Engineer: How does a nanobody grip a site that mixes aromatic side chains, scattered charges and backbone groups needing hydrogen-bond partners? That is the problem posed by this YybH family protein.

The target sequence is: MSAANFIKDYEAALGTQDWNEVGPLIGEDARIVFSDGSLFEGKLAIQAAYERNFASIEGESYRMENIRWLAESSDTAAYMFDYYWAGYISGKDASGSGRGTAVLVRAKGKWVLIGEQLGPMNK

The starting nanobody is: QVQLQESGGGLVQAGGSLTLSCAVSGLTISDYPMGWFRQAPGKEREFVAAIGSNGGSTYYTDSVKGRFTISRDNAKNTVFLQMNSLKPEDTAVYYCAALVQLRHGVVLDPDAADYWGQGTQVTVSS

In silico complex, binder last:
């Protein structure tokens, strides 16, 4: 399986708003920074933060575009991307965009996310 | 039951300072972005300041930048707003709020607040 296939799987998993789909794609010692600058270290902290996000927005859609590979080998990948999201917050339409960087490793034949930082597109 | 209780409001002369506090129960504030909003007479409730969850960034509306500072004490489950160089235009009821937690966005709209306090009056005389 390729790192590019991971990106599709991750996008699809995020669209379910279900940690049971997302969790298998997250490394146990991953570090994730949300677009507001919040840092979460380790899979338990990340799970709690993702579940709060899923609870905050109804019908979330999330897509990654314009993938720019920074590094790609048989067991390591890093890429930048633009992202777009939409959904309902408190019964009102909400949407936005940003830019992210992610790092993957392949262990035991399986790609997992070990790092992600999201942020604003205009800065 | 989630409760947000603001305190520290009052009457102050222009150029003065006030510190608002927001004591929270029923919610662990380190898990939520927290914010201050205000509503002047005859106006809509507007964003003043916010602080992201777990080590997140601070955000301010342009009219208070450099004068107001939001902070949090997670051990006391309390949010603060330090207001310096107060102006008559700052006169409003100030509300503490717990904001939605998003991975990919920062939502500072009052409609995005999950929980609200009762408000504390700040009056700045000329």
């Amino acid at each position: 399986m390729s790192a590019a296939n991971f990106i599709k799987d991750y996008e699809a998993a995020l669209g379910t708003q279900d940690w049971n789909e997302v969790g298998p794609l997250i490394g146990e010692d991953a570090r994730i920074v949300f677009s507001d600058g919040s840092l979460f270290e380790g899979k338990l902290a990340i799970q709690a933060a993702y579940e709060r996000n899923f609870a905050s927005i109804e019908g979330e859609s999330y897509r990654m575009e314009n993938i720019r590979w920074l590094a790609e080998s048989s067991d390591t990948a890093a890429y930048m991307f633009d992202y777009y999201w939409a959904g309902y917050i408190s019964g009102k339409d909400a949407s936005g965009s940003g830019r992210g960087t992610a790092v993957l490793v392949r262990a035991k034949g399986k790609w997992v996310l070990i790092g992600e930082q999201l942020g604003p597109m205009n800065k | 039951q989630v409760q947000l209780q603001e305190s520290g409001g009052g009457l102050v002369q222009a150029g003065g300072s006030l510190t608002l506090s927001c004591a929270v129960s029923g919610l662990t504030i380190s898990d939520y972005p927290m914010g201050w909003f205000r509503q002047a007479p005859g106006k809509e409730r507007e964003f003043v300041a916010a602080i992201g969850s777990n080590g997140g960034s601070t955000y301010y509306t342009d009219s208070v930048k450099g004068r107001f500072t939001i902070s949090r004490d997670n051990a006391k489950n309390t949010v603060f707003l330090q207001m310096n160089s107060l102006k008559p235009e700052d006169t409003a009821v100030y509300y503490c709020a717990a904001l939605v937690q998003l991975r990919h966005g920062v939502v500072l709209d009052p409609d995005a607040a999950d929980y609200w306090g009762q408000g504390t009056q700040v009056t700045v005389s000329s």

Analyst: It has to match both shape and polarity. Every structure and change in binding here is predicted, not measured. Numbering runs sequentially along each chain, without an antibody scheme, and residues are the binder's unless marked as the target's. Each step is compared with the parent sequence, the best design so far.

Engineer: The first step is Y59I with D111G. Y59 in CDR2 hydrogen-bonds to the backbone of target D36, while D111 in CDR3 bonds to target S90 and pairs with target K92. Do these mutations reduce the binder's hold?

Analyst: Yes, the predicted hold is reduced. I59 has no steady contact, and G111 only grazes its former partners. Losing those polar links probably costs binding, though neither mutation is isolated.

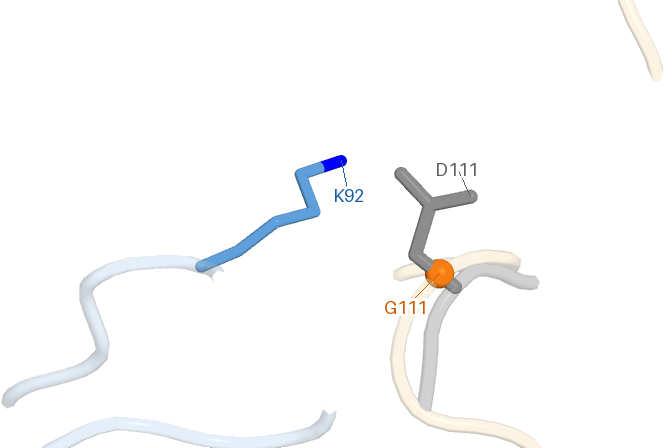
D111G is shown near target K92, with the old side chain gray, the new one orange and target residues blue. Only one of the repeated predictions is pictured each time, with dashes for its possible hydrogen bonds; some don't hold up in repeat predictions, and the text doesn't count them.

Engineer: In CDR2, S53 hydrogen-bonds twice to target S38, and G56 brushes target D36, G37 and S38. What is the expected outcome of S53A with G56A?

Analyst: Probably diminished binding. A53 loses both bonds, A56 makes no lasting contact, and D31 in CDR1 lets go of target R52. The missing hydroxyl could matter, or the loop may need glycine's flexibility at 56.

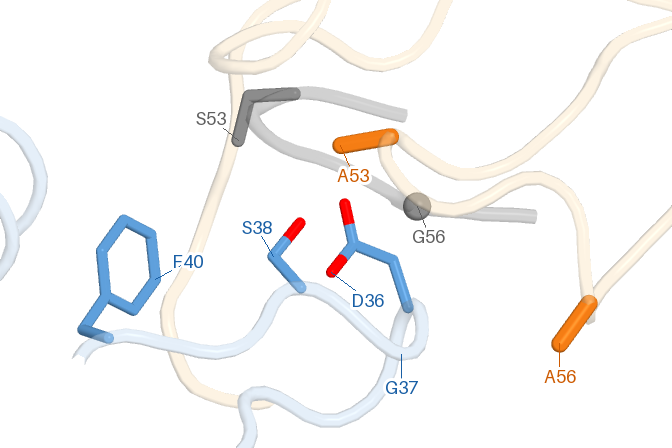
S53A and G56A are shown with target D36, G37, S38 and F40.

Engineer: G55R with Y59R replaces a CDR2 glycine that grazes target G37 and the tyrosine bonded to target D36. Is that a stronger binder than the parent sequence, or a weaker one?

Analyst: A weaker one, by prediction. R55 gains a salt bridge to target E41, but R59 finds no steady partner and D31 again loses target R52. The new charge pair apparently cannot repay those losses.

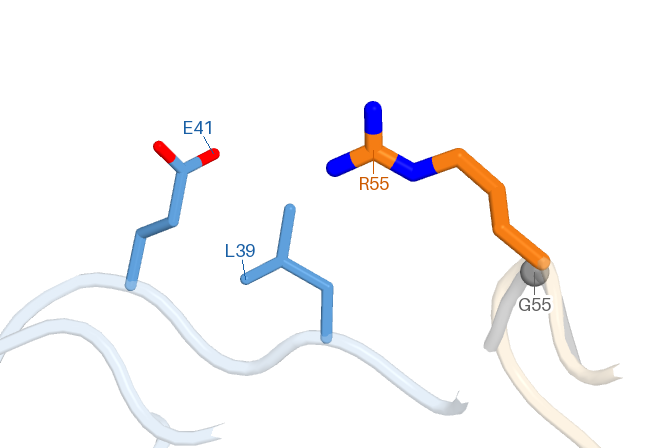
G55R is shown with target L39 and E41.

Engineer: P33 in CDR1 lightly touches target D36, and the backbone of G105 in CDR3 bonds to target S35. With P33I and G105P, would the complex be more or less stable?

Analyst: Far less stable, as modelled. I33 rests against target D36 and P105 against target W85, but the bond from position 105 disappears, as does the backbone pairing of N54 with target L39. Proline lacks an amide hydrogen and restricts the backbone, so it may distort CDR3 here.

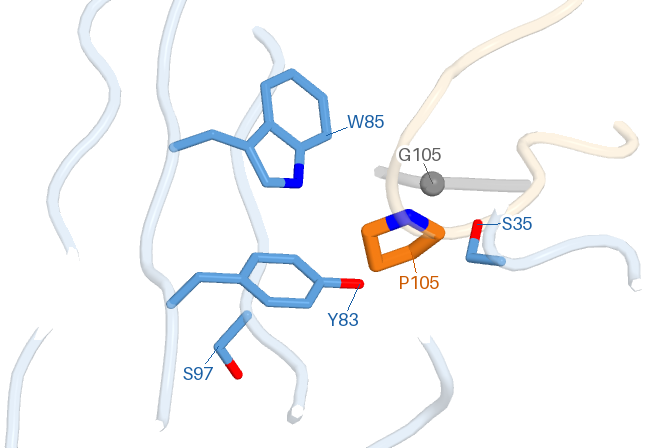
G105P is shown with target S35, Y83, W85 and S97.

Engineer: D31 forms a salt bridge with target R52. H104 in CDR3 nestles among target E60, Y62, Y83 and W85 in a hydrogen-bond network. How does the variant with D31R and H104L bind compared with the parent sequence?

Analyst: It is predicted to bind far more weakly. Neither new residue can be placed reliably, so contacts cannot explain the result. In principle, R31 could repel target R52, and leucine's side chain cannot hydrogen-bond.

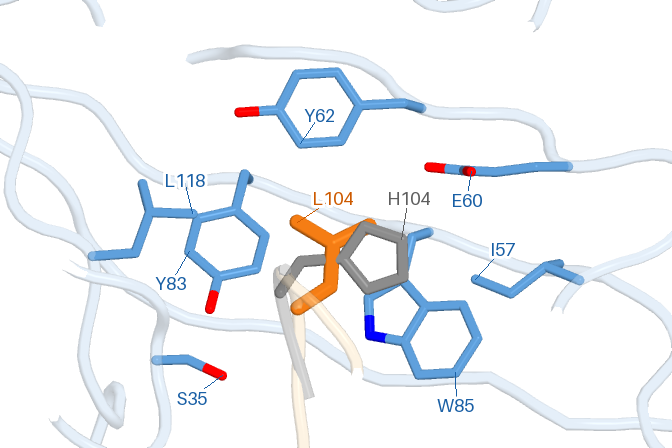
H104L is shown with target S35, I57, E60, Y62, Y83, W85 and L118.

Engineer: D31G with D111R replaces the aspartates paired with target R52 and K92. Is complex formation favoured or disfavoured?

Analyst: Disfavoured, in the prediction. G31 hardly reaches target R52, and R111 lies against the like-charged target K92. Both salt bridges are gone, suggesting that these basic target residues prefer acidic partners.

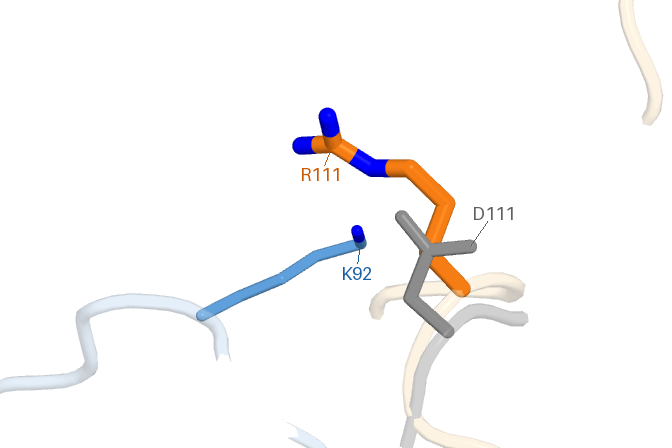
D111R is shown with target K92.

Engineer: G56 skims target D36, G37 and S38, while L102 in CDR3 sits against target I57, W85 and I89. Does G56D with L102Y loosen the hold?

Analyst: Yes, the computed hold is greatly reduced. D56 has no stable contact, Y102 trades target W85 for target S56, and D31 loses target R52. Tyrosine may be too bulky for this hydrophobic patch, and replacing G56 may again strain CDR2.

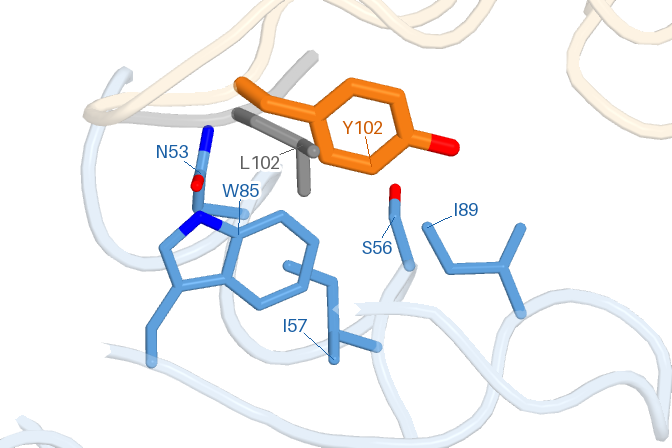
L102Y is shown with target N53, S56, I57, W85 and I89.

Engineer: S53 bonds to target S38, and S57 in CDR2 pairs backbone to backbone with target D36. What outcome is expected from S53A with S57N?

Analyst: Probably improved binding, so both mutations enter the parent sequence. N57 keeps the backbone pairing, and the backbone of A53 now bonds to target D36. The contacts do not explain the gain, since R103 and H104 each lose a bond to target S35. The serine hydroxyl at 53 looks dispensable, which casts suspicion on G56A in the earlier pair.

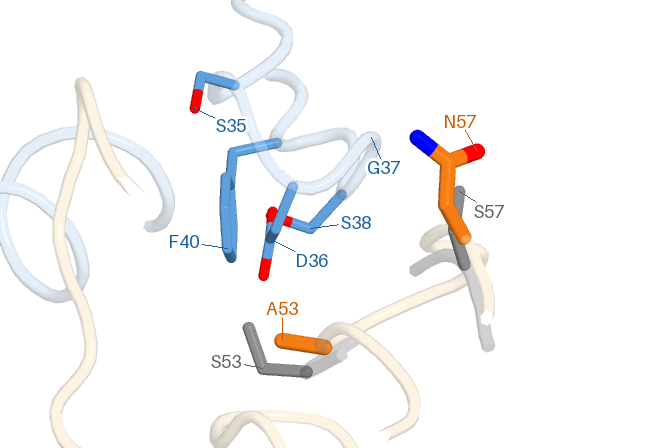
S53A and S57N are shown with target S35, D36, G37, S38 and F40.

Engineer: Y59 now only brushes target S35 and D36. R103 in CDR3 lies among target L14, F34, Y50, N53, Y62 and L118 and forms a salt bridge with target E116. Does Y59K with R103F give a stronger or weaker binder?

Analyst: A much weaker one is predicted. K59 has no steady contact. F103 keeps the backbone bonds and much of the packing, and adds target F54, but loses target Y62, L118 and E116. This pocket seems to need reach and positive charge as well as bulk.

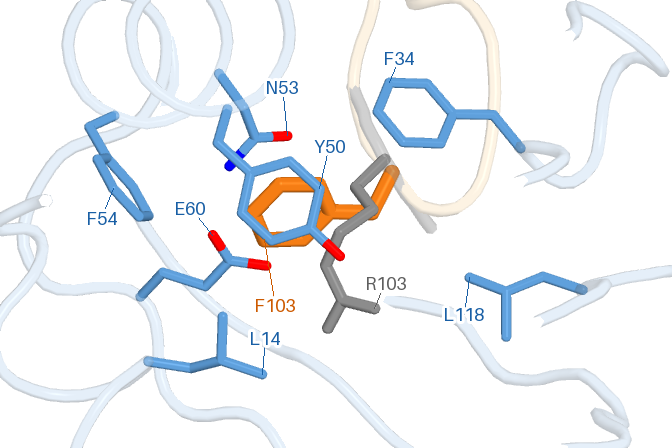
R103F is shown with target L14, F34, Y50, N53, F54, E60 and L118.

Engineer: P33 grazes target D36, and V100 in CDR3 rests on target S56. If P33I and V100P go in, is the complex more or less stable?

Analyst: More stable, as modelled, and both are carried forward. Neither new residue touches the target much, but Q101 gains hydrogen bonds to target D36 and S38, and A53 to target S38, while some contacts with target R52 fade. The benefit may come through loop shape. Because P33I is tolerated here, G105P is the likelier cause of the earlier loss.

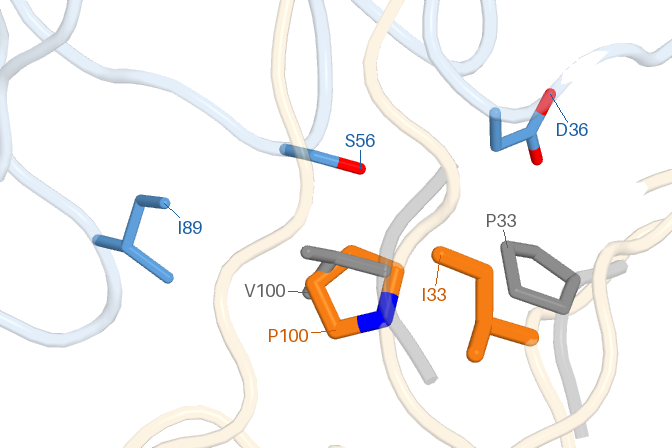
V100P and P33I are shown with target D36, S56 and I89.

Engineer: N54 in CDR2 bonds to target S38 and the backbone of target L39, and leans on target F40. Y59 still skims target S35 and D36. Describe binding with N54Y and Y59R against the new parent sequence.

Analyst: Computed binding is far weaker. Y54 only grazes target S38, R59 has no lasting partner, and A53 and N57 lose backbone bonds too. Asparagine's compact amide probably holds CDR2 against the target strand in a way a large ring cannot.

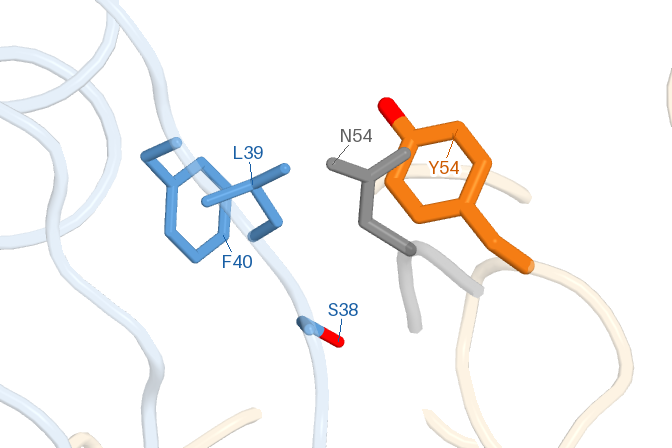
N54Y is shown with target S38, L39 and F40.

Engineer: The backbone of A53 bonds to target S38, and L102 contacts target W85 and I89. Is complex formation favoured or disfavoured by A53H with L102N?

Analyst: Strongly disfavoured, by prediction. H53 keeps its bond and adds packing against target S38 and F40. N102 leaves both hydrophobic partners for target I57, and R103 loses target L14. A polar amide probably suits that patch poorly, though histidine may contribute.

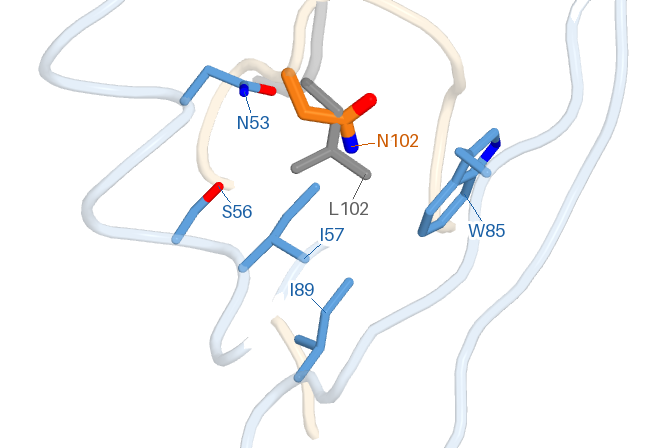
L102N is shown with target N53, S56, I57, W85 and I89.

Engineer: H104 hydrogen-bonds to target E60 amid target Y62, Y83 and W85, and D109 in CDR3 pairs with target K92. Does H104D with D109G reduce the hold?

Analyst: No, the predicted hold is about the same, and the parent sequence stays. D104 sits near the like charge of target E60 but keeps the aromatic packing, with backbone bonds to target Y83 and W85. G109 makes no steady contact. Packing and backbone bonds may matter more at 104 than histidine itself, and D111 may suffice for target K92.

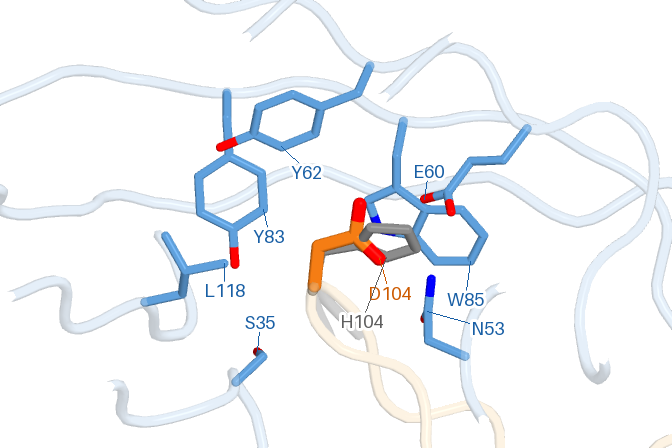
H104D is shown with target S35, N53, E60, Y62, Y83, W85 and L118.

Engineer: N54 engages target S38, L39 and F40, and V106 in CDR3 rests against target D36. What is the expected outcome of N54V with V106H?

Analyst: Probably diminished binding. V54 touches target S38 without the hydrogen bonds, and H106 finds no stable partner. That again fits a need for the amide at 54, although the lost packing at 106 could also count.

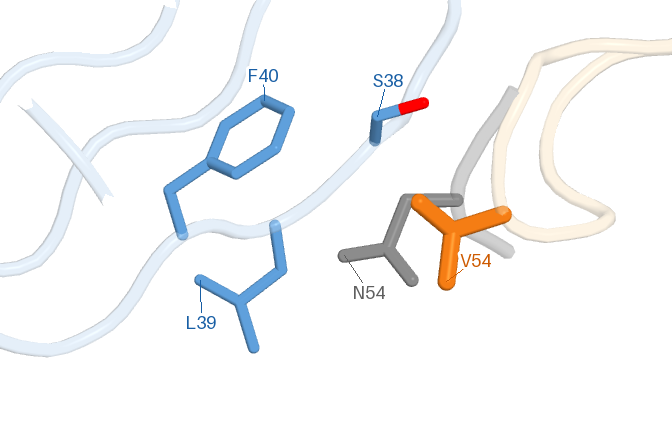
N54V is shown with target S38, L39 and F40.

Engineer: I33 brushes target D36. R103 fills its pocket, pairs with target E116 and now also bonds to target Y10 and Y50. Is the variant with I33L and R103S a stronger binder or a weaker one?

Analyst: A far weaker one, as computed. L33 still just brushes target D36. S103 makes backbone bonds but packs only against target F34, losing the salt bridge and both tyrosine bonds. The emptied pocket is the likely cause.

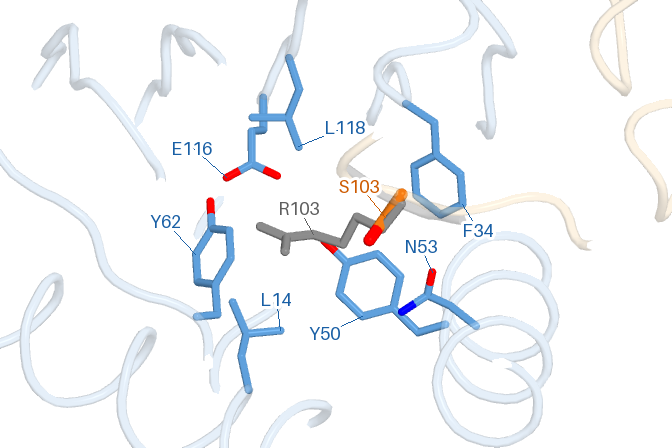
R103S is shown with target L14, F34, Y50, N53, Y62, E116 and L118.

Engineer: Which design is best overall?

Analyst: The one carrying P33I, S53A, S57N and V100P. It is predicted to bind far better than the start, with a confidently modelled interface.

Its sequence is: QVQLQESGGGLVQAGGSLTLSCAVSGLTISDYIMGWFRQAPGKEREFVAAIGANGGNTYYTDSVKGRFTISRDNAKNTVFLQMNSLKPEDTAVYYCAALPQLRHGVVLDPDAADYWGQGTQVTVSS

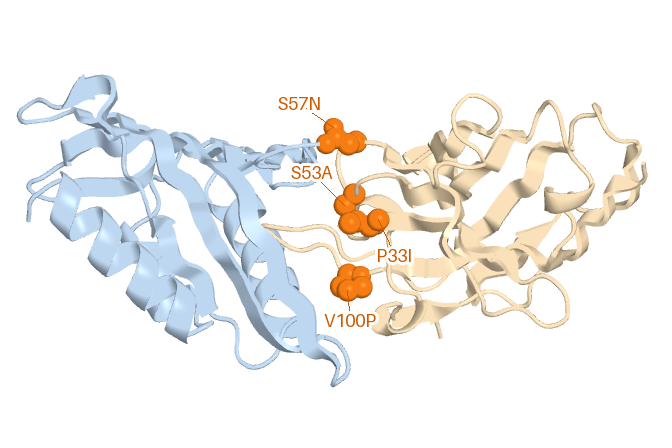
The final complex is shown with the target pale blue, the binder pale orange and side chains that differ from the start as orange spheres.

Engineer: What does this target want from a binder?

Analyst: The predictions favour a CDR3 with arginine at 103, long enough to fill the aromatic pocket and charged to pair with target E116. Beside it, they favour leucine at 102 against target W85 and I89, and glutamine at 101 bonding to target D36 and S38. Position 104 packs among the target's aromatic rings and appears to accept histidine or aspartate. In CDR2, they favour asparagine at 54 along the backbone of target L39, with alanine at 53 and asparagine at 57. Acidic residues suit target R52 and K92, and isoleucine at 33 with proline at 100 seems to help indirectly.

Because the mutations come in pairs, these single-position lessons remain inferences. The predictions argue against replacing R103 or N54, putting a bulky or polar residue at 102, introducing proline at 105, giving up glycine at 56, or removing the acids at 31 and 111 together.